# A helical minibinder on the strands of a cupin

The surface we are looking at is a stretch of beta strands, rich in nonpolar side chains and bordered by loops that carry charged ones. It belongs to a cupin from Mesorhizobium, and a 79-residue minibinder covers it with its first and third helices.

Here is the target: MTGSAKATLFIDNERVIVTEYRFAPGENTGWHRHGHDYVVVPLMDGKVKLLTKDGESFADMKKGAPYFRSEGVEHDVINANEGEYAFIEIELK

And here is the starting binder: MSESSEEENARFLEVMPEVAAEIFDELKEILKEGDQEKLDELYEKFAEKFRERMPGVKENRVDAAFVAAVIMARIELEE

Here is the predicted structure of the unmutated complex.
């Protein structure tokens, strides 16, 4: 069973947008396209399944090991862990 | 995206956790107190340290790095 991730908006100002995504096993963010460059901050070790127009892949996530993605990324992100997973997206306007 | 942009992104990701680590304990104490004035002062200290490592870094990158540190600190305080 899949469901929508809980998105919690922390900041939306003239410089950044900061959103927490928290989701149960098998839940997903839903298909979306990023309109900004962004930094992801994993809140715990784990993995996610990434669905893109080119197929499926997996990403290993390390607590405290942020990564950067350019605007235009279009995907759906699915919690591939046995427990709850969470990360923060920090979009750079 | 140009090579210099990719290099800048890689450098940013190297610096981000390094500067956060330098101020992380102080950040946690300030968040426990809830003192906004001290938090603003810590931001300025953080920003200065960041600019020492990445001269010319854009302000929104520094903001993003600090917000990331605050979020990590809050999660640790709740555990």
């Amino acid at each position: 069973m899949t469901g929508s991730a809980k998105a919690t908006l922390f900041i939306d100002n003239e410089r950044v947008i900061v959103t927490e995504y928290r989701f149960a096993p098998g839940e997903n963010t839903g298909w979306h396209r990023h309109g900004h460059d962004y930094v992801v901050v994993p809140l715990m070790d784990g993995k996610v399944k990434l669905l893109t127009k080119d197929g499926e892949s997996f990403a290993d996530m390390k607590k405290g090991a942020p990564y950067f993605r350019s605007e235009g990324v279009e995907h759906d992100v699915i919690n591939a862990n046995e427990g709850e997973y969470a990360f923060i997206e920090i979009e750079l306007k | 995206m140009s090579e210099s942009s990719e290099e800048e992104n890689a450098r940013f990701l190297e610096v981000m956790p390094e500067v956060a680590a330098e101020i992380f304990d102080e950040l946690k104490e300030i968040l426990k107190e809830g003192d906004q004035e001290k938090l603003d002062e810590l931001y300025e200290k953080f920003a200065e340290k960041f600019r020492e490592r990445m001269p010319g870094v854009k302000e929104n990158r520094v903001d993003a790095a600090f917000v990331a540190a605050v979020i990590m600190a809050r999660i640790e305080l709740e555990e």

All the structures and binding outcomes you will meet come from computation, and none is a measurement. Each design is built on, and compared with, the best one so far, which I call the reference. A reference stays until I say it is replaced.

## The outer ends of the interface

We begin with N9Y, which is predicted to diminish binding. Binder N9, in helix 1, rests against the target's F68. With tyrosine there, no reliable bound arrangement emerges, so perhaps the ring needs more room than this spot offers.

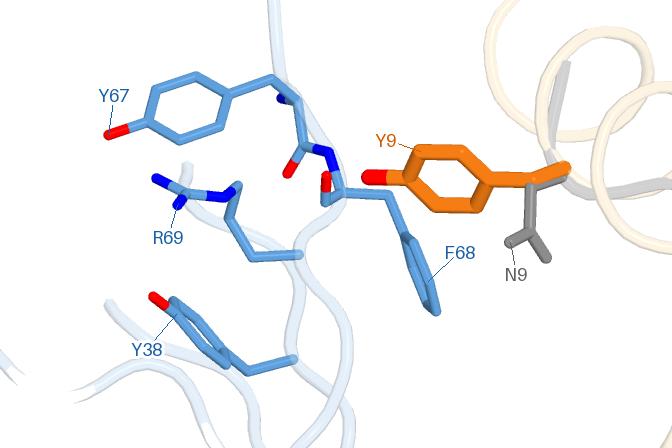
N9Y near target Y67, F68 and R69, with the old side chain gray, the new one orange and target residues blue. Here and below, any dashes link polar atoms that lie close in one sampled model; the text counts only contacts that most of the models share.

At the binder's C-terminus, E79K is expected to reduce affinity. E79 only grazes target K63, and the variant's placement is uncertain. Setting one lysine near another may cause repulsion.

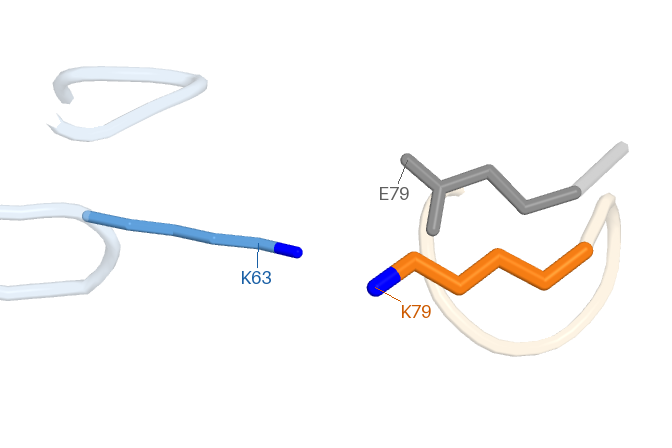
E79K beside target K63.

## Helix 3 and its neighbors on the target

V67I is expected to enhance affinity. In helix 3, the valine lies on target I11, V18 and I90. Isoleucine keeps V18 and I90, while binder L13 loses target P66 and binder A64 loses I90. The contacts don't explain the gain, though an extra carbon may fill this nonpolar patch better. This design becomes the reference.

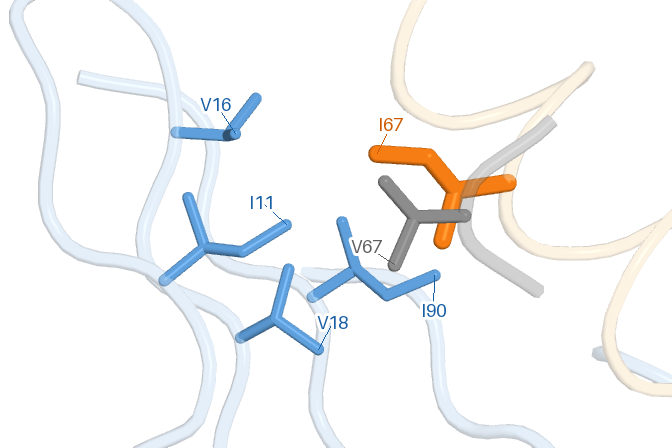
V67I among target I11, V16, V18 and I90.

D63N is predicted to diminish binding sharply. Binder D63 forms a salt bridge with target R15, and with asparagine the binder finds no dependable position. The shapes are nearly identical, so the charge is probably what counts.

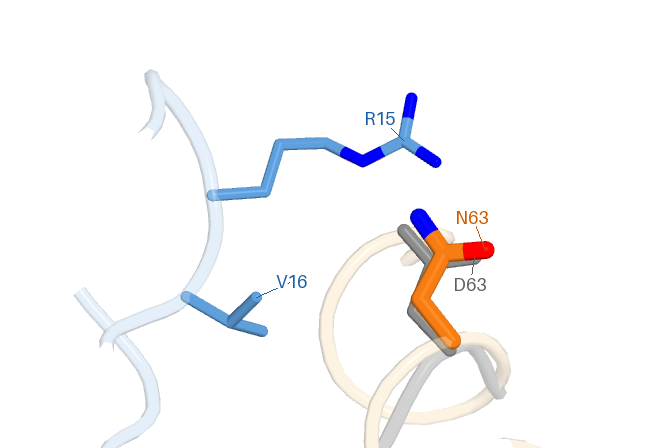
D63N with target R15 and V16.

Now we try N9Y on the isoleucine-bearing reference, and again it is expected to hurt. Here N9 both touches target F68 and hydrogen-bonds to S70. Tyrosine once more leaves the complex poorly defined.

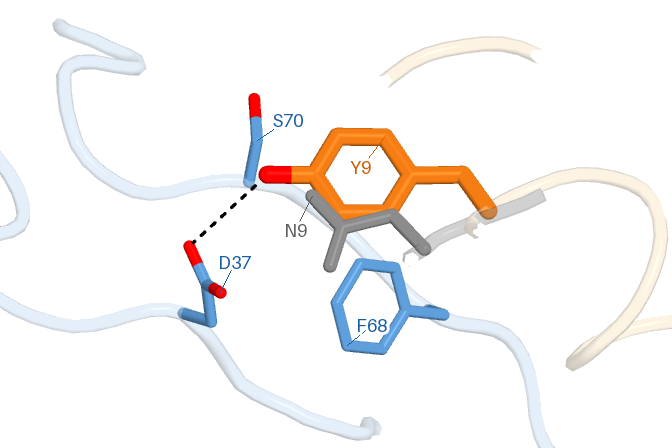
N9Y with target D37, F68 and S70.

For N60E, the prediction is a large drop in binding. Binder N60 sits against target R15 and L92 and hydrogen-bonds to the backbone of K93. Glutamate gives no trustworthy structure. It cannot donate a hydrogen bond, and its charge may be unwelcome at the end of the target chain.

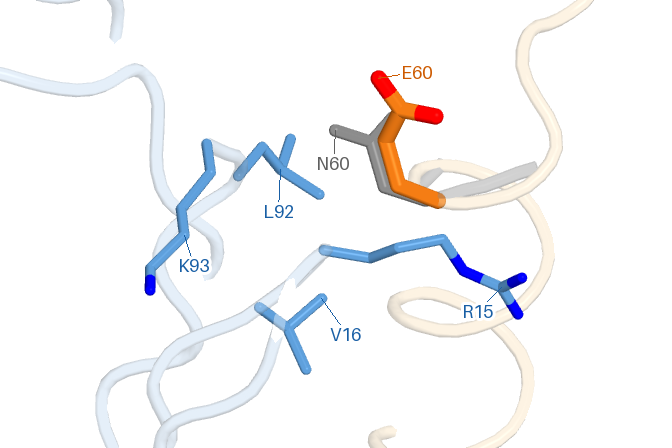
N60E with target R15, L92 and K93.

Together, A64V and E79M are expected to reduce affinity greatly. Binder A64 meets target L92, E79 has no lasting partner, and the variant cannot be placed with confidence. I suspect crowding at 64, but the swaps are not tested apart.

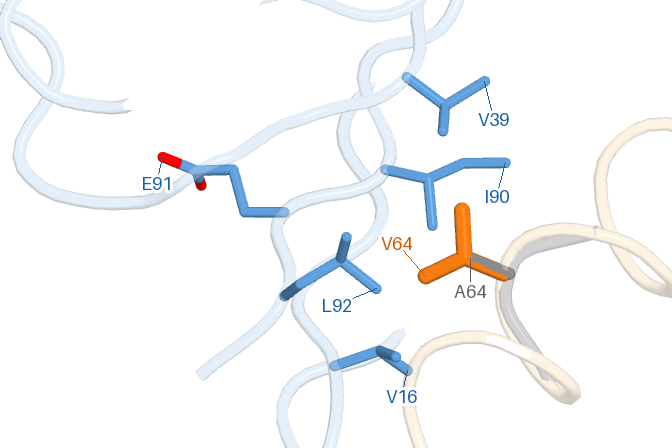
A64V with target V39, I90 and L92.

## Helix 1 and the strand around F68

L13M is predicted to boost binding substantially. In the reference, the leucine reaches only target F68, whereas methionine lies along P66, Y67 and F68. Binder R61 also comes to rest on target L92. A flexible, unbranched nonpolar chain seems well suited to following this strand. We carry it forward as the reference.

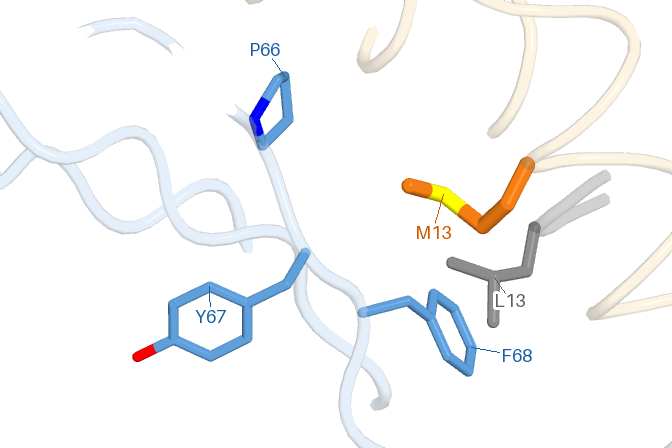
L13M alongside target P66, Y67 and F68.

One helical turn away, N9K is expected to hurt a great deal. Lysine retains the F68 contact and adds a hydrogen bond to target S70. Binder R61 gains a salt bridge with target D37, and binder A64 trades L92 for I90. These contacts don't account for the loss, although lysine, like tyrosine, is larger than asparagine.

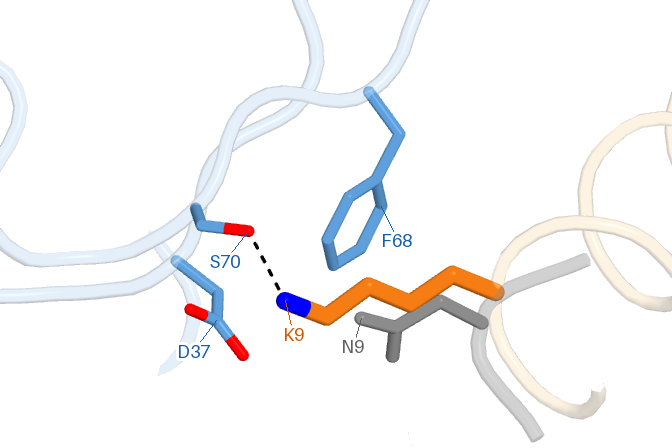
N9K with target D37, F68 and S70.

## The nonpolar face of helix 3

The combination of R61M, A64L and I67Y is predicted to diminish binding severely. Before the swaps, binder R61 and A64 touch target L92, and I67 covers V18 and I90. Afterward, no convincing complex forms. Added bulk may hold the helix off the strands, but we cannot blame any one swap.

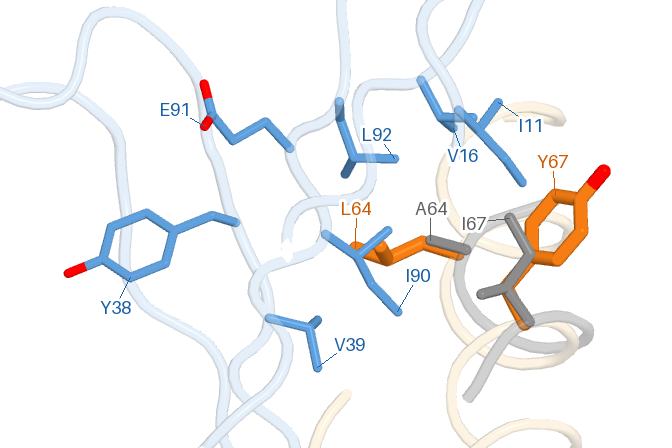
A64L and I67Y with target I11, V39, I90 and L92.

Farther along the helix, I75Y is expected to reduce affinity by a wide margin. Isoleucine nestles against target L43 and K63. Tyrosine keeps only L43, while binder A68 picks up target P66. A long, flat ring apparently fits this edge less well than a compact aliphatic group.

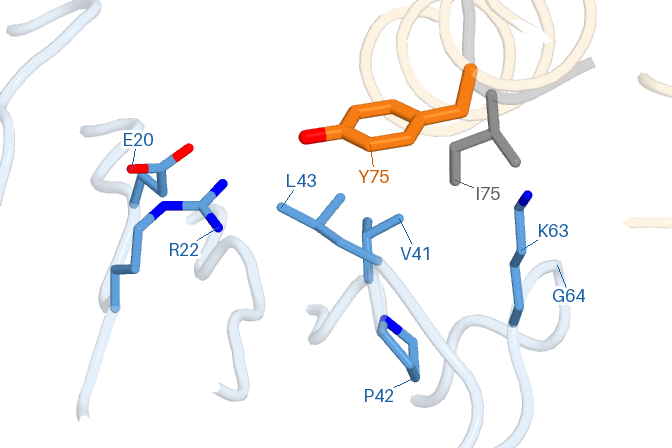
I75Y with target V41, L43 and K63.

Pairing I67W with I71L is also expected to hurt badly. Binder I67 sits on target V18 and I90, and I71 on V41 and I88. The variant has no well-defined placement. An oversized tryptophan is a plausible cause, although the leucine may contribute.

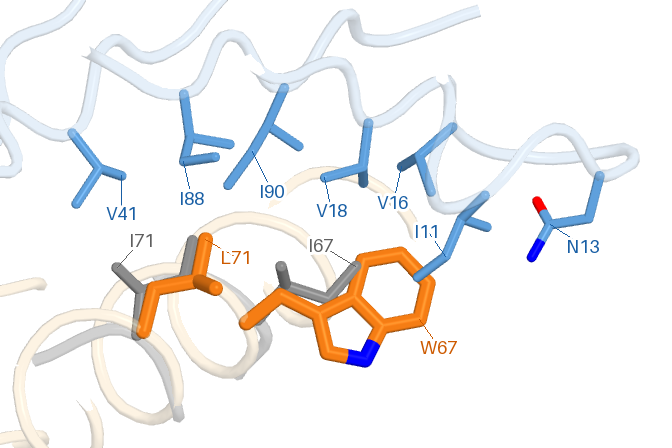
I67W and I71L with target V18, V41, I88 and I90.

Next come M13Y, A64V and E79Q, together predicted to diminish binding steeply. Position 13 lets go of target P66, Y67 and F68, position 64 leaves L92, and the salt bridge that E79 now makes with target K63 fades to a light touch. The whole binder shifts: its N9, F12 and M16 lose their contacts, its L31 and L39 meet target F10, and its D63 hydrogen-bonds to target N13. The larger side chains at 13 and 64 may not fit the original arrangement.

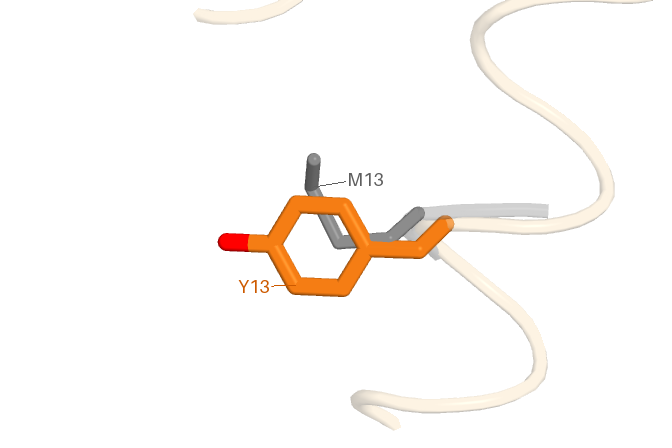
M13Y, with the old binder laid onto the new pose.

## The R15 edge and the binder's outer surface

With E59R, N60H and A68R, affinity is expected to stay about level. Binder position 59 exchanges its salt bridge with target R15 for a clash of like charges. H60 preserves the contacts of asparagine, including the hydrogen bond to the K93 backbone. A68 scarcely reaches the target, but R68 lies on V41 and P66 and hydrogen-bonds to the backbone of G64. Gains and losses may cancel, and we keep the reference.

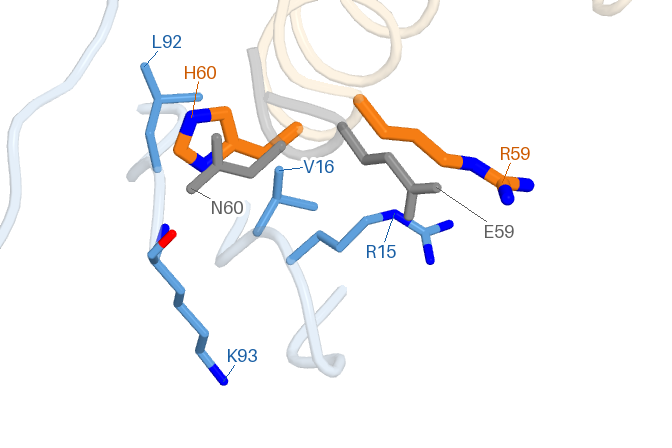
N60H and E59R with target R15, L92 and K93.

M1S with K49R is predicted to boost binding. Neither the N-terminal residue nor position 49, in helix 2, holds a steady contact with the target before or after, so the interface offers no explanation. This becomes the reference.

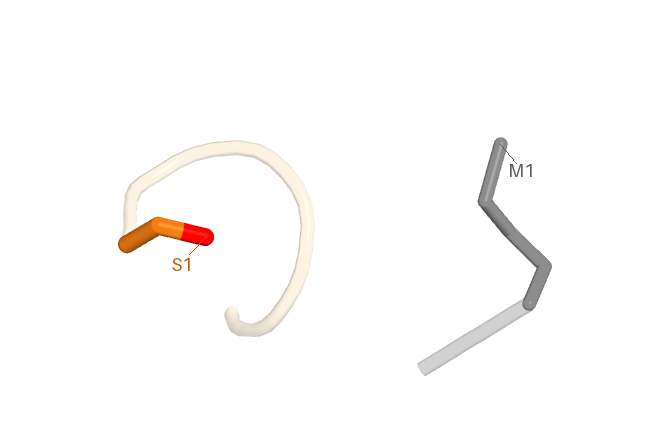
M1S, with the old binder laid onto the new pose.

E48R, R51E and E59P are expected neither to help nor to hurt appreciably. The helix 2 positions, 48 and 51, stay clear of the target. Proline at 59 still touches target R15 but gives up the salt bridge, which suggests that this pairing matters less than the one from binder D63. The reference stands.

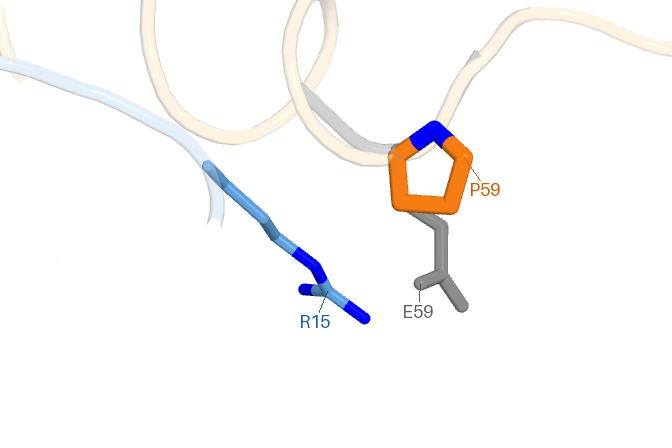
E59P beside target R15.

## The contacts at F68, P66 and K63

N9K, this time with E79Q, is expected to reduce affinity. Lysine again touches target F68 and hydrogen-bonds to S70, while glutamine gives up the salt bridge to target K63. Binder R61 pairs with target D37, but binder M13 loses P66 and A64 loses L92. The result agrees with that for N9K alone, though either swap could contribute.

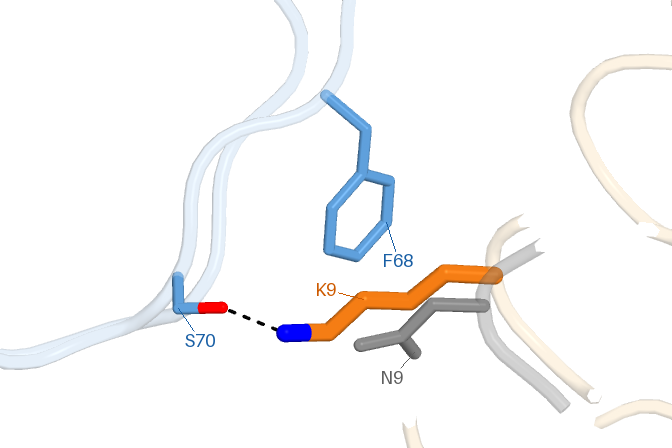
N9K with target F68 and S70.

M16L, P17N and E79Q together are expected to enhance affinity. In helix 1, position 16 loosens its contact with target P66, and N17 just begins to brush it. The K63 salt bridge goes, as does the contact of binder M72 with target G64. In exchange, binder M13 reaches target V39, R61 pairs with D37, and I71 reaches I90. Removing a proline may let helix 1 settle differently, but the credit belongs to the set. We take it as the reference.

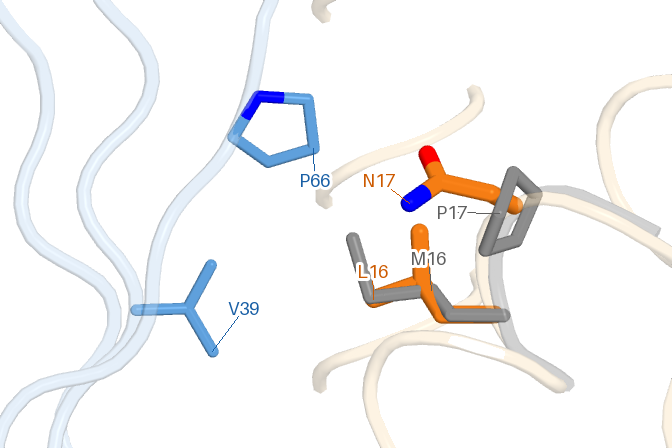
M16L and P17N with target V39 and P66.

M13Q is predicted to diminish binding greatly. Methionine spans target V39, P66, Y67 and F68. Glutamine keeps Y67 and hydrogen-bonds to the backbone of P66 and F68, and binder N9 bonds to target S70. The side chains are similar in length, so the new polar bonds seem a poor substitute for nonpolar packing.

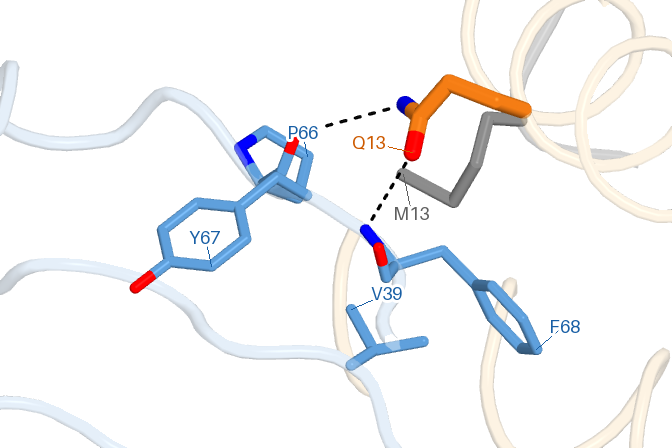
M13Q with target V39, P66, Y67 and F68.

## What this surface asks of a binder

The best design overall is the one that adds M16L, P17N and E79Q to V67I, L13M, M1S and K49R. It is expected to bind far better than the start, and its interface is modelled with confidence.

Its sequence is: SSESSEEENARFMEVLNEVAAEIFDELKEILKEGDQEKLDELYEKFAERFRERMPGVKENRVDAAFIAAVIMARIELEQ

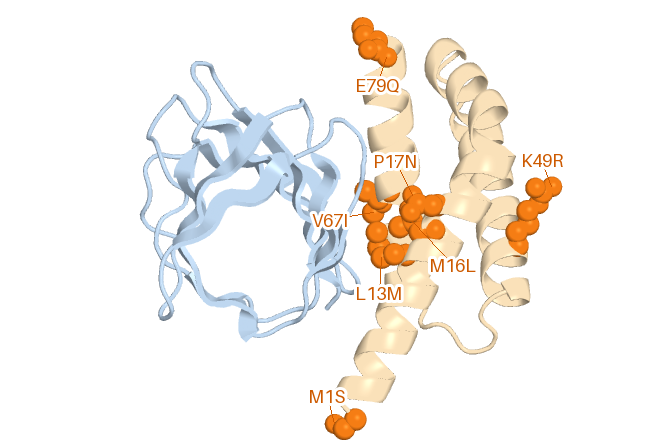
The whole final complex, with the target pale blue, the binder pale orange and side chains that differ from the start as orange spheres.

So what do the predictions favor? On helix 1, they favor a flexible nonpolar methionine at 13, lying across target V39 and P66 through F68, with binder F12 and a modest asparagine at 9 also meeting F68. On helix 3, they favor isoleucines at 67, 71 and 75, covering target V18, V41, L43, I88 and I90, and probably a small residue at 64 against L92.

At the polar edge, they favor a negative charge at binder 63, facing target R15, and asparagine or perhaps histidine at 60, bonding to the K93 backbone. Binder R61 pairs with target D37, while the salt bridges from 59 and 79 appear dispensable.

They argue against tyrosine or lysine at 9, glutamine at 13, glutamate at 60, asparagine at 63, tyrosine at 75 and lysine at 79. Larger residues at 64 and aromatic rings at 13 or 67 also look unfavorable, though we see those only in combination with other swaps.